Researcher: The target is the biotin carboxyl carrier protein subunit of acetyl-CoA carboxylase from Gammaproteobacteria, possibly just one domain of it, and the binder is a nanobody.

Target sequence: QHDIESHIAGNLWQVSVAEGTRVEAGDVLVILESMKMEIPLTAPVAGVVKEVRAQPGSPVRAGQRVVVIEEV

Starting nanobody: DVQLVESGGGVVQPGGSLRLSCVASGYTSSIVIMGWYRQAPGKEREKVAHILSNGNTRYADSAKGRFTISRDESKNTVYLQMNSLRPEDTAAYYCRALGRRKAREYWGQGTLVTVSS

Structure prediction before any mutation:
């Protein structure tokens, strides 16, 4: 199980996956915004999304868990 | 893969308007961001506007209040309405898309906009 954390403080613009979504390493999970730049947060491993804990439009902190992936 | 084709560029007088179109084809359901960049002669390419698949938009400071990005989901087309055009808007305008799979980036070939009297 992998907790996918934001590496920056900023805002969550878009969630690109849902619980049950199958992803590969490098796939976009969410789009973050910091200092007017869109920053994709990507999956580090292949797996299945177990949890999405972020809402579009909300702020995020560095280290905040936004997605949980169960590795396959 | 995704292909992007721009159209709508041309020559216009200061104060004029143009509407650019970018039609996406291929695996378009994977696109998470579409947007417009421009490159003026002798300058680096810069962001103009983009729209996320959820509808959120963002504009460069130079475009705010004059340009509007919009999307027709039924045609996989993104538009850039450019009003109150100025000579400094002269540039090649490029459509860009970011795909969800592998965060792949796609670019069109560009459309030329010239604003001159």
């Amino acid at each position: 199980q992998h907790d996918i954390e934001s590496h920056i403080a900023g805002n969550l613009w878009q969630v690109s996956v849902a619980e049950g979504t199958r992803v590969e390493a490098g796939d976009v999970l969410v789009i973050l915004e910091s200092m007017k730049m869109e920053i994709p947060l990507t999956a580090p491993v292949a797996g299945v999304v177990k949890e999405v804990r972020a809402q579009p439009g909300s702020p995020v902190r560095a280290g905040q868990r936004v997605v949980v992936i169960e590795e396959v | 893969d995704v292909q992007l084709v721009e159209s709508g560029g041309g020559v216009v007088q200061p104060g004029g308007s143009l509407r650019l179109s970018c039609v996406a084809s291929g695996y378009t359901s994977s696109i998470v961001i579409m947007g417009w960049y421009r490159q003026a002669p002798g300058k680096e390419r810069e962001k103009v506007a983009h729209i996320l698949s959820n509808g959120n938009t963002r504009y460069a400071d130079s475009a705010k209040g004059r340009f509007t990005i919009s999307r027709d989901e039924s045609k996989n087309t993104v538009y850039l309405q450019m009003n109150s055009l100025r000579p400094e808007d002269t540039a090649a305008y490029y459509c860009r898309a970011l795909g969800r799979r592998k965060a792949r980036e796609y670019w069109g070939q560009g459309t030329l906009v010239t604003v001159s009297s």

How does this design sit?

Modeller: All the structures and binding outcomes here are computed predictions, with no assay behind them. Numbering runs sequentially along each chain and follows no antibody scheme.

The nanobody's CDR2 gathers around target W13 and Q14, while CDR1 touches Q14, I31 and E38. CDR3 follows the target from E24 to V28 and also reaches S16, E38 and P40. Framework K47 and D61 form salt bridges with target E38 and K36, respectively. This design is the baseline until a variant improves on it.

Researcher: What does S53N do in CDR2? The serine hydrogen-bonds to target Q14 through both backbone and side chain.

Modeller: Predicted binding is about the same, so the baseline stands. Asparagine keeps only the backbone bond, which suggests the serine's side-chain bond is dispensable.

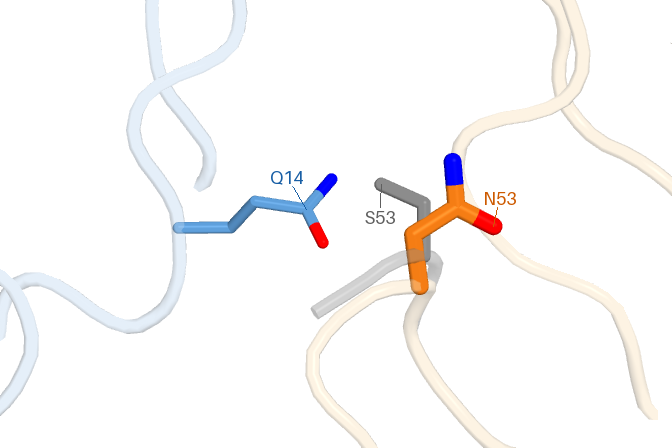
S53N beside target Q14, with the old side chain in gray, the new one in orange and the target in blue. Only one of the repeated predictions is pictured each time, with dashes for its possible hydrogen bonds; the text follows the consensus of the predictions, so the two can differ.

Researcher: And G99S, in CDR3, where the glycine just grazes target V28?

Modeller: This variant is predicted to bind more tightly and becomes the baseline. Serine also only grazes V28, and binder L98 loosens its contact with target P40, so the contacts don't explain the gain. Serine may restrict a loop that glycine leaves flexible.

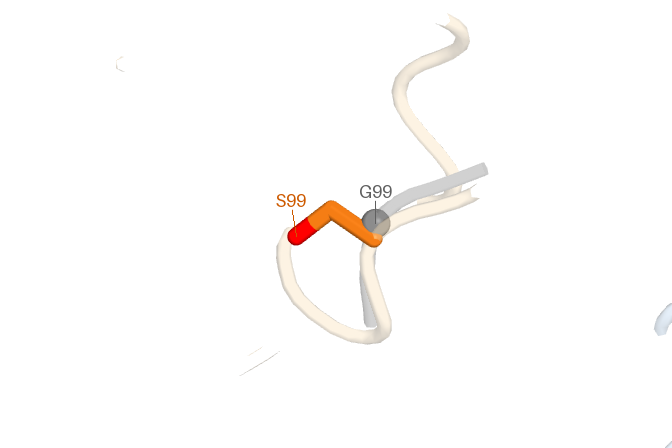
G99S, with no target residue near enough to draw.

Researcher: L52 in CDR2 rests against target W13 and Q14. How does L52F fare?

Modeller: It is expected to be a weaker binder, so leucine stays. Phenylalanine keeps those contacts and reaches target I31, but binder H50 loses its contact with W13. The larger ring may disturb the fit around that tryptophan.

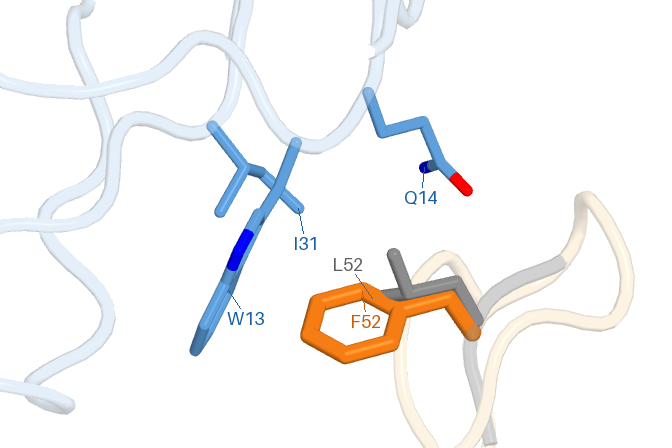
L52F with target W13, Q14 and I31.

Researcher: What about V32I with R58Y? In CDR1, V32 touches target I31 and makes a backbone hydrogen bond to Q14. In CDR2, R58 now lies against target W13.

Modeller: Predicted binding is stronger, and both replacements enter the baseline. I32 keeps the valine's contacts and extends to target S16 and V28. Y58 keeps W13 and adds target K36. Isoleucine plausibly covers more nonpolar surface, while tyrosine offers a ring to the tryptophan and removes a positive charge near the lysine. Since they arrive together, neither can take the credit alone.

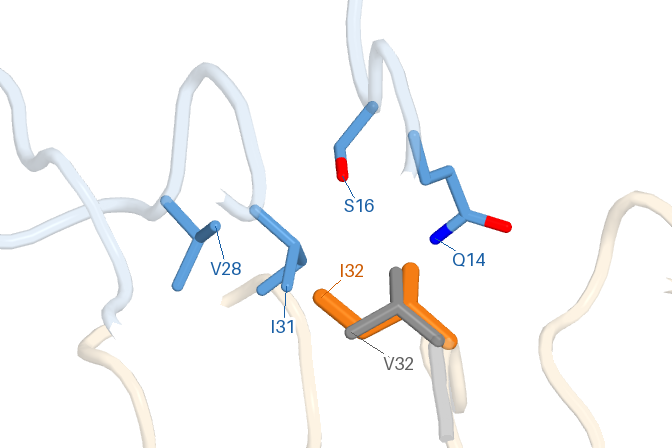
V32I with target Q14, S16, V28 and I31.

Researcher: In CDR3, L98 now only brushes target I31, E38 and P40, and R101 brushes D27. What happens with L98T and R101H together?

Modeller: The pair is predicted to bind much more weakly and is dropped. T98 makes no lasting contact, while H101 still brushes D27. Binder I32 loses target S16, and binder R100 no longer rests against S16 or V28. The loops may have shifted, through either replacement or both.

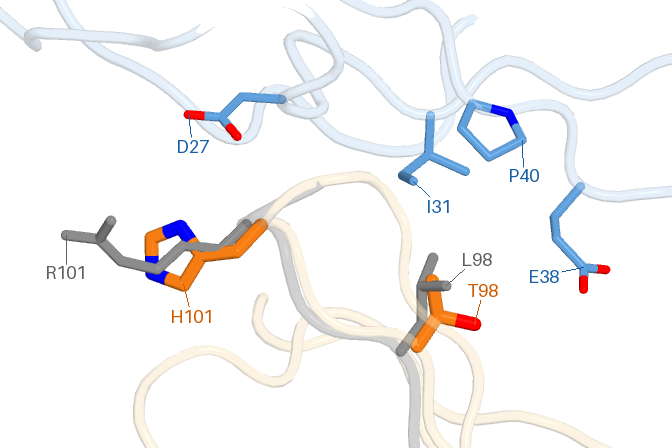
R101H and L98T with target D27, I31, E38 and P40.

Researcher: How about N54S with R96N? N54 in CDR2 lies against target Q14, bonds to it through its own backbone, and hydrogen-bonds to the backbone of W13. R96 in CDR3 forms a salt bridge with target E38.

Modeller: Predicted binding is far weaker, and the baseline holds. S54 hydrogen-bonds to Q14 but loses the bond to W13 and the snug fit against Q14. The short, neutral N96 loses the salt bridge and finds no other partner. Either loss could account for the drop.

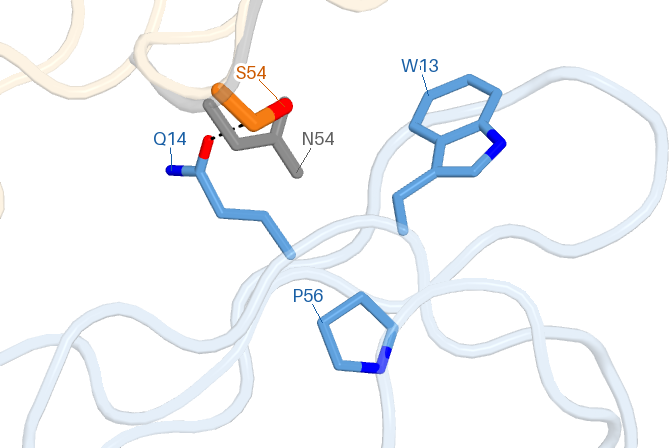
N54S with target W13, Q14 and P56.

Researcher: K102 in CDR3 forms a salt bridge with target E24, hydrogen-bonds to the backbone of A25, and bonds to D27 through its own backbone. What does K102T do?

Modeller: That variant is expected to be a much weaker binder, so lysine stays. No reliable bound arrangement emerges, leaving no new contacts to describe. Threonine presumably lacks the reach and positive charge that suit this acidic loop.

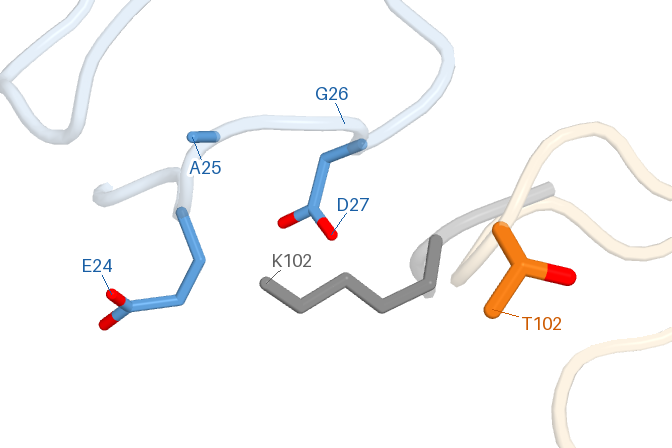
K102T with target E24, A25, G26 and D27.

Researcher: What if L98Y replaces the leucine that lightly touches target I31, E38 and P40?

Modeller: Predicted binding is much weaker, and leucine is retained. Tyrosine settles against P40, but binder I32 loses target S16 and binder K102 loses its bond to target A25. Making room for the ring may pull neighbouring residues out of place.

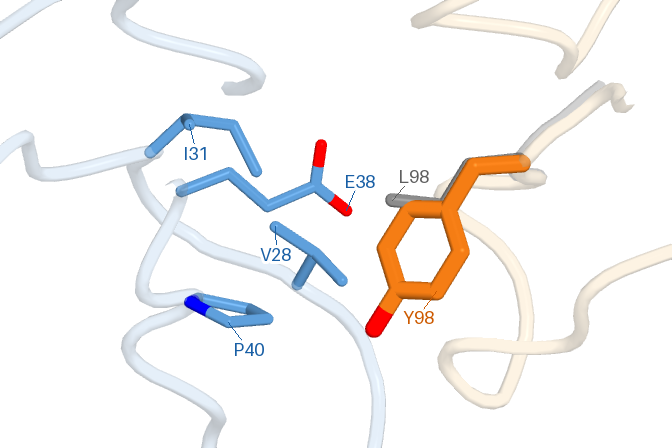
L98Y with target V28, I31, E38 and P40.

Researcher: And R101P, where the CDR3 arginine has only a glancing contact with target D27?

Modeller: It is predicted to bind far more weakly and is set aside. Its position on the target is uncertain. Proline constrains the backbone, which could distort the stretch between binder R100 and K102, both of which use backbone hydrogen bonds. Losing a positive charge near D27 may also matter, as it could with histidine.

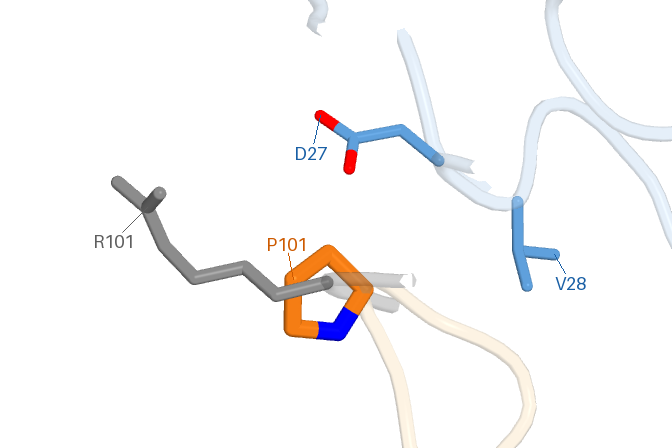
R101P with target D27 and V28.

Researcher: How does L98S compare with the leucine and its light contacts to target I31, E38 and P40?

Modeller: This is expected to be a far weaker binder, with no dependable placement on the target, and the baseline is unchanged. Taken with tyrosine and, less cleanly, threonine, it suggests that leucine's size and nonpolar character support the surrounding loops despite its slight direct contact.

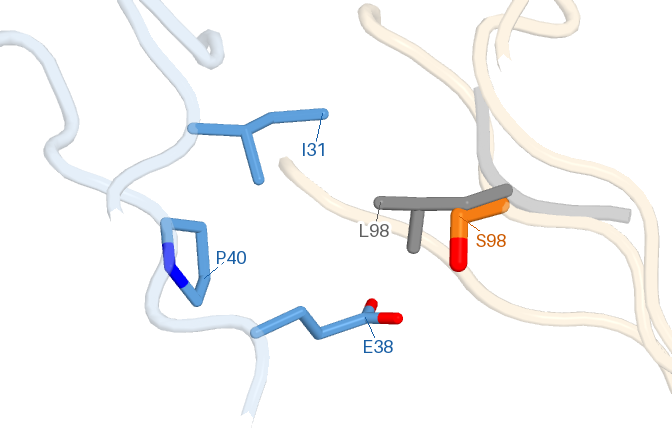
L98S with target I31, E38 and P40.

Researcher: What of N54R with R100G? N54 bonds to target W13 and Q14. R100 in CDR3 lies against target S16 and V28, forms a salt bridge with D27, and shares a backbone-to-backbone hydrogen bond with V28.

Modeller: Predicted binding is much weaker, so neither is kept. The complex is too uncertain to read contacts from. Arginine may be too long for the asparagine's site, while glycine removes a charged side chain and probably loosens CDR3. Their effects can't be separated.

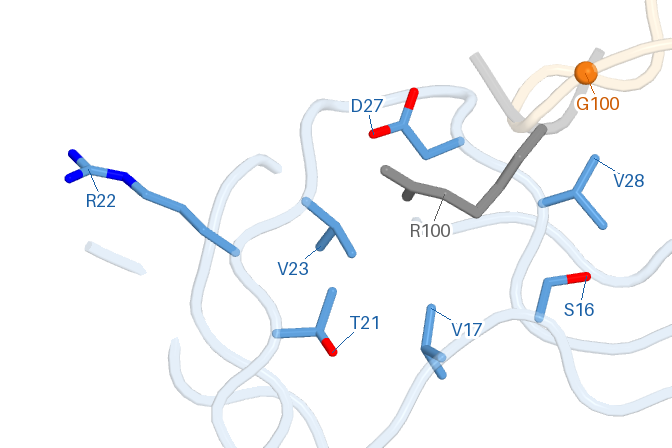
R100G with nearby target residues, including S16, D27 and V28.

Researcher: And N54Y with R96L, replacing the asparagine bonded to target W13 and Q14 and the arginine paired with target E38?

Modeller: The variant is predicted to bind much more weakly and is not carried forward. It has no convincing bound arrangement. Leucine cannot form the salt bridge, and tyrosine is unlikely to reproduce asparagine's compact hydrogen bonding. Neither position has been changed alone, so the cause remains open.

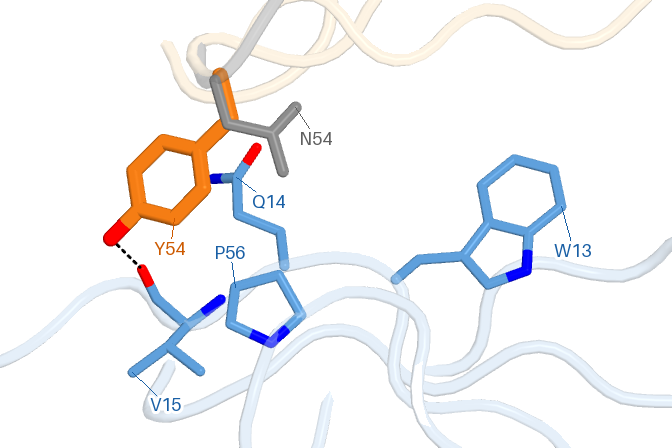
N54Y with target W13, Q14, V15 and P56.

Researcher: Binder I33 in CDR1 sits against target I31 and E38. What does I33V do?

Modeller: It is expected to be a stronger binder and becomes the baseline. Valine only skims those same residues, so added contact isn't the explanation. Removing a carbon may relieve crowding beside E38 while keeping the branched, nonpolar shape.

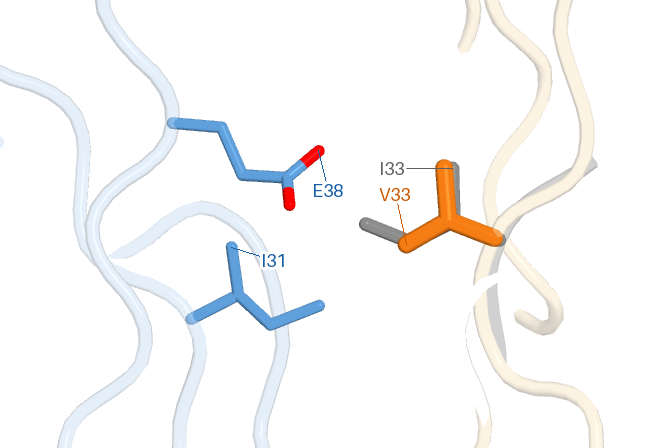
I33V with target I31 and E38.

Researcher: What about S53Y, at the CDR2 serine whose backbone and side chain bond to target Q14?

Modeller: Predicted binding is weaker, so serine remains. Tyrosine keeps only the backbone bond, but so does asparagine without penalty, which points toward bulk as the problem. Farther away, binder K102 loses its salt bridge with target E24, and binder K64 moves away from the like-charged target K36. The nanobody may be sitting differently.

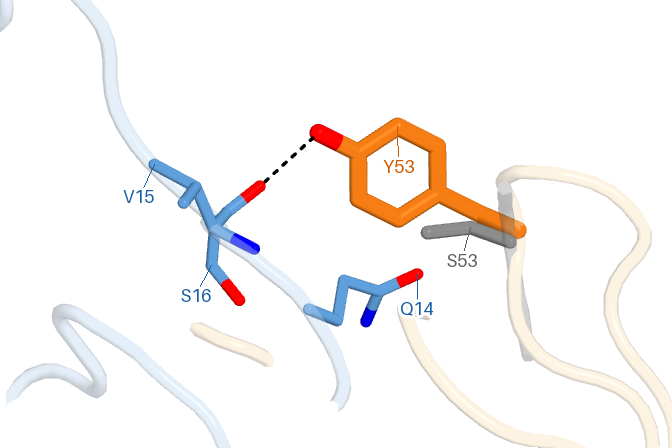
S53Y with target Q14, V15 and S16.

Researcher: How does L52I fare, given the leucine's contacts with target W13 and Q14?

Modeller: It is predicted to bind far more weakly, and the baseline stays. Isoleucine still touches both, and binder K47 gains a salt bridge with target E38. However, binder I32 and N54 lose their backbone bonds to Q14, and N54 no longer lies against it. Branching closer to the backbone may upset that network. With phenylalanine also unfavorable, this site seems to need leucine's particular shape.

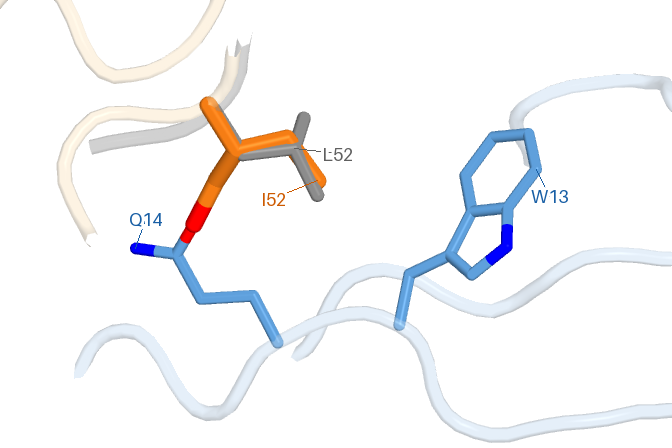
L52I with target W13 and Q14.

Researcher: Binder I32 touches target S16, V28 and I31, and its backbone bonds to Q14. What happens with I32N?

Modeller: Predicted binding is far weaker, so isoleucine is kept. No trustworthy placement emerges. A polar amide probably suits the nonpolar V28 and I31 poorly, whereas both valine and isoleucine can rest there.

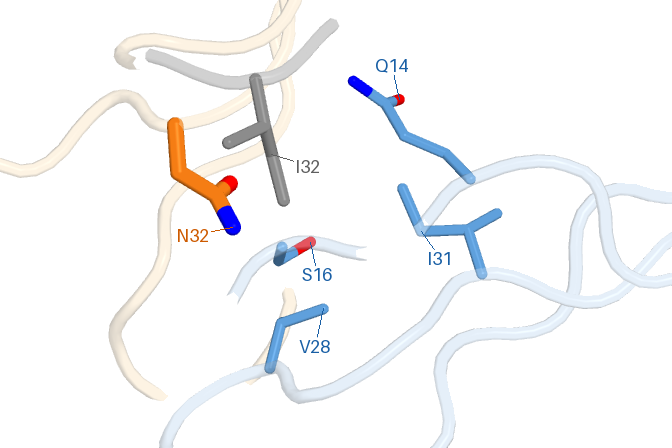
I32N with target Q14, S16, V28 and I31.

Researcher: And M34T, where the CDR1 methionine has no persistent contact with the target?

Modeller: Predicted binding is essentially unchanged, and the baseline keeps methionine. Threonine doesn't engage the target either. Binder Y58 loses target W13 and binder D61 loses its salt bridge with target K36, so the contacts don't explain the even result.

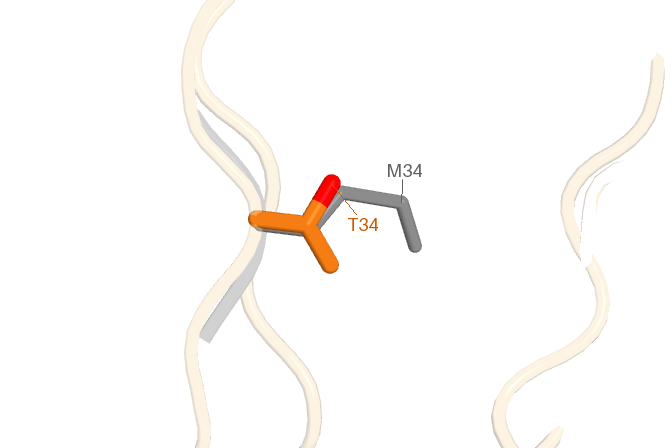
M34T, with no target residue close enough to be shown.

Researcher: Which design is best overall?

Modeller: The one carrying V32I, I33V, R58Y and G99S. It is predicted to bind much more tightly than the start, and its interface is modelled with confidence.

Final nanobody: DVQLVESGGGVVQPGGSLRLSCVASGYTSSIIVMGWYRQAPGKEREKVAHILSNGNTYYADSAKGRFTISRDESKNTVYLQMNSLRPEDTAAYYCRALSRRKAREYWGQGTLVTVSS

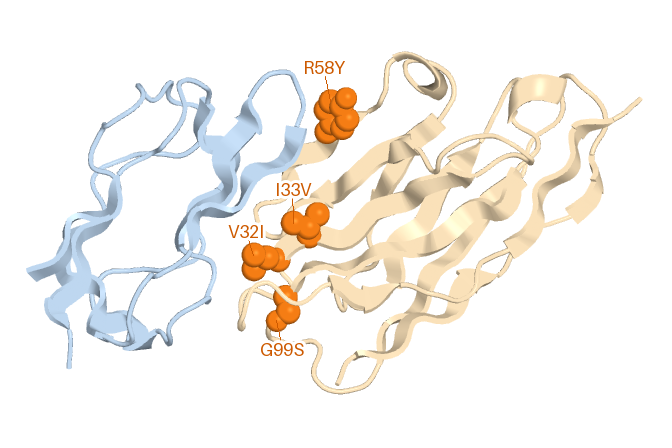
The whole final complex, with the target in pale blue, the binder in pale orange and side chains that differ from the start as orange spheres.

Researcher: What does this target want from a binder?

Modeller: The predictions favor a close fit around target W13 and Q14. Binder H50, L52 and Y58 meet the tryptophan, while the backbones of I32, S53 and N54 bond to the glutamine. That site favors leucine at binder position 52 and a small polar residue at 53. Target V28 and I31 suit a branched hydrophobic residue at binder position 32, with the smaller valine preferred at 33.

The target's acidic residues favor long, positive side chains: binder K102 for E24, R100 for D27 and R96 for E38. The case for K102 is the most direct, because R96 and R100, like N54, change only in pairs. Within CDR3, the predictions also favor leucine at 98 and serine over glycine at 99, although both have little direct contact.

On the binder, they argue against aromatic bulk at 52, 53 or 98, isoleucine at 52, small polar residues at 32 or 98, proline at 101, and giving up the lysine at 102. A new contact is a poor trade when it disturbs the hydrogen bonds to target Q14 or the hold on the target's acidic loop.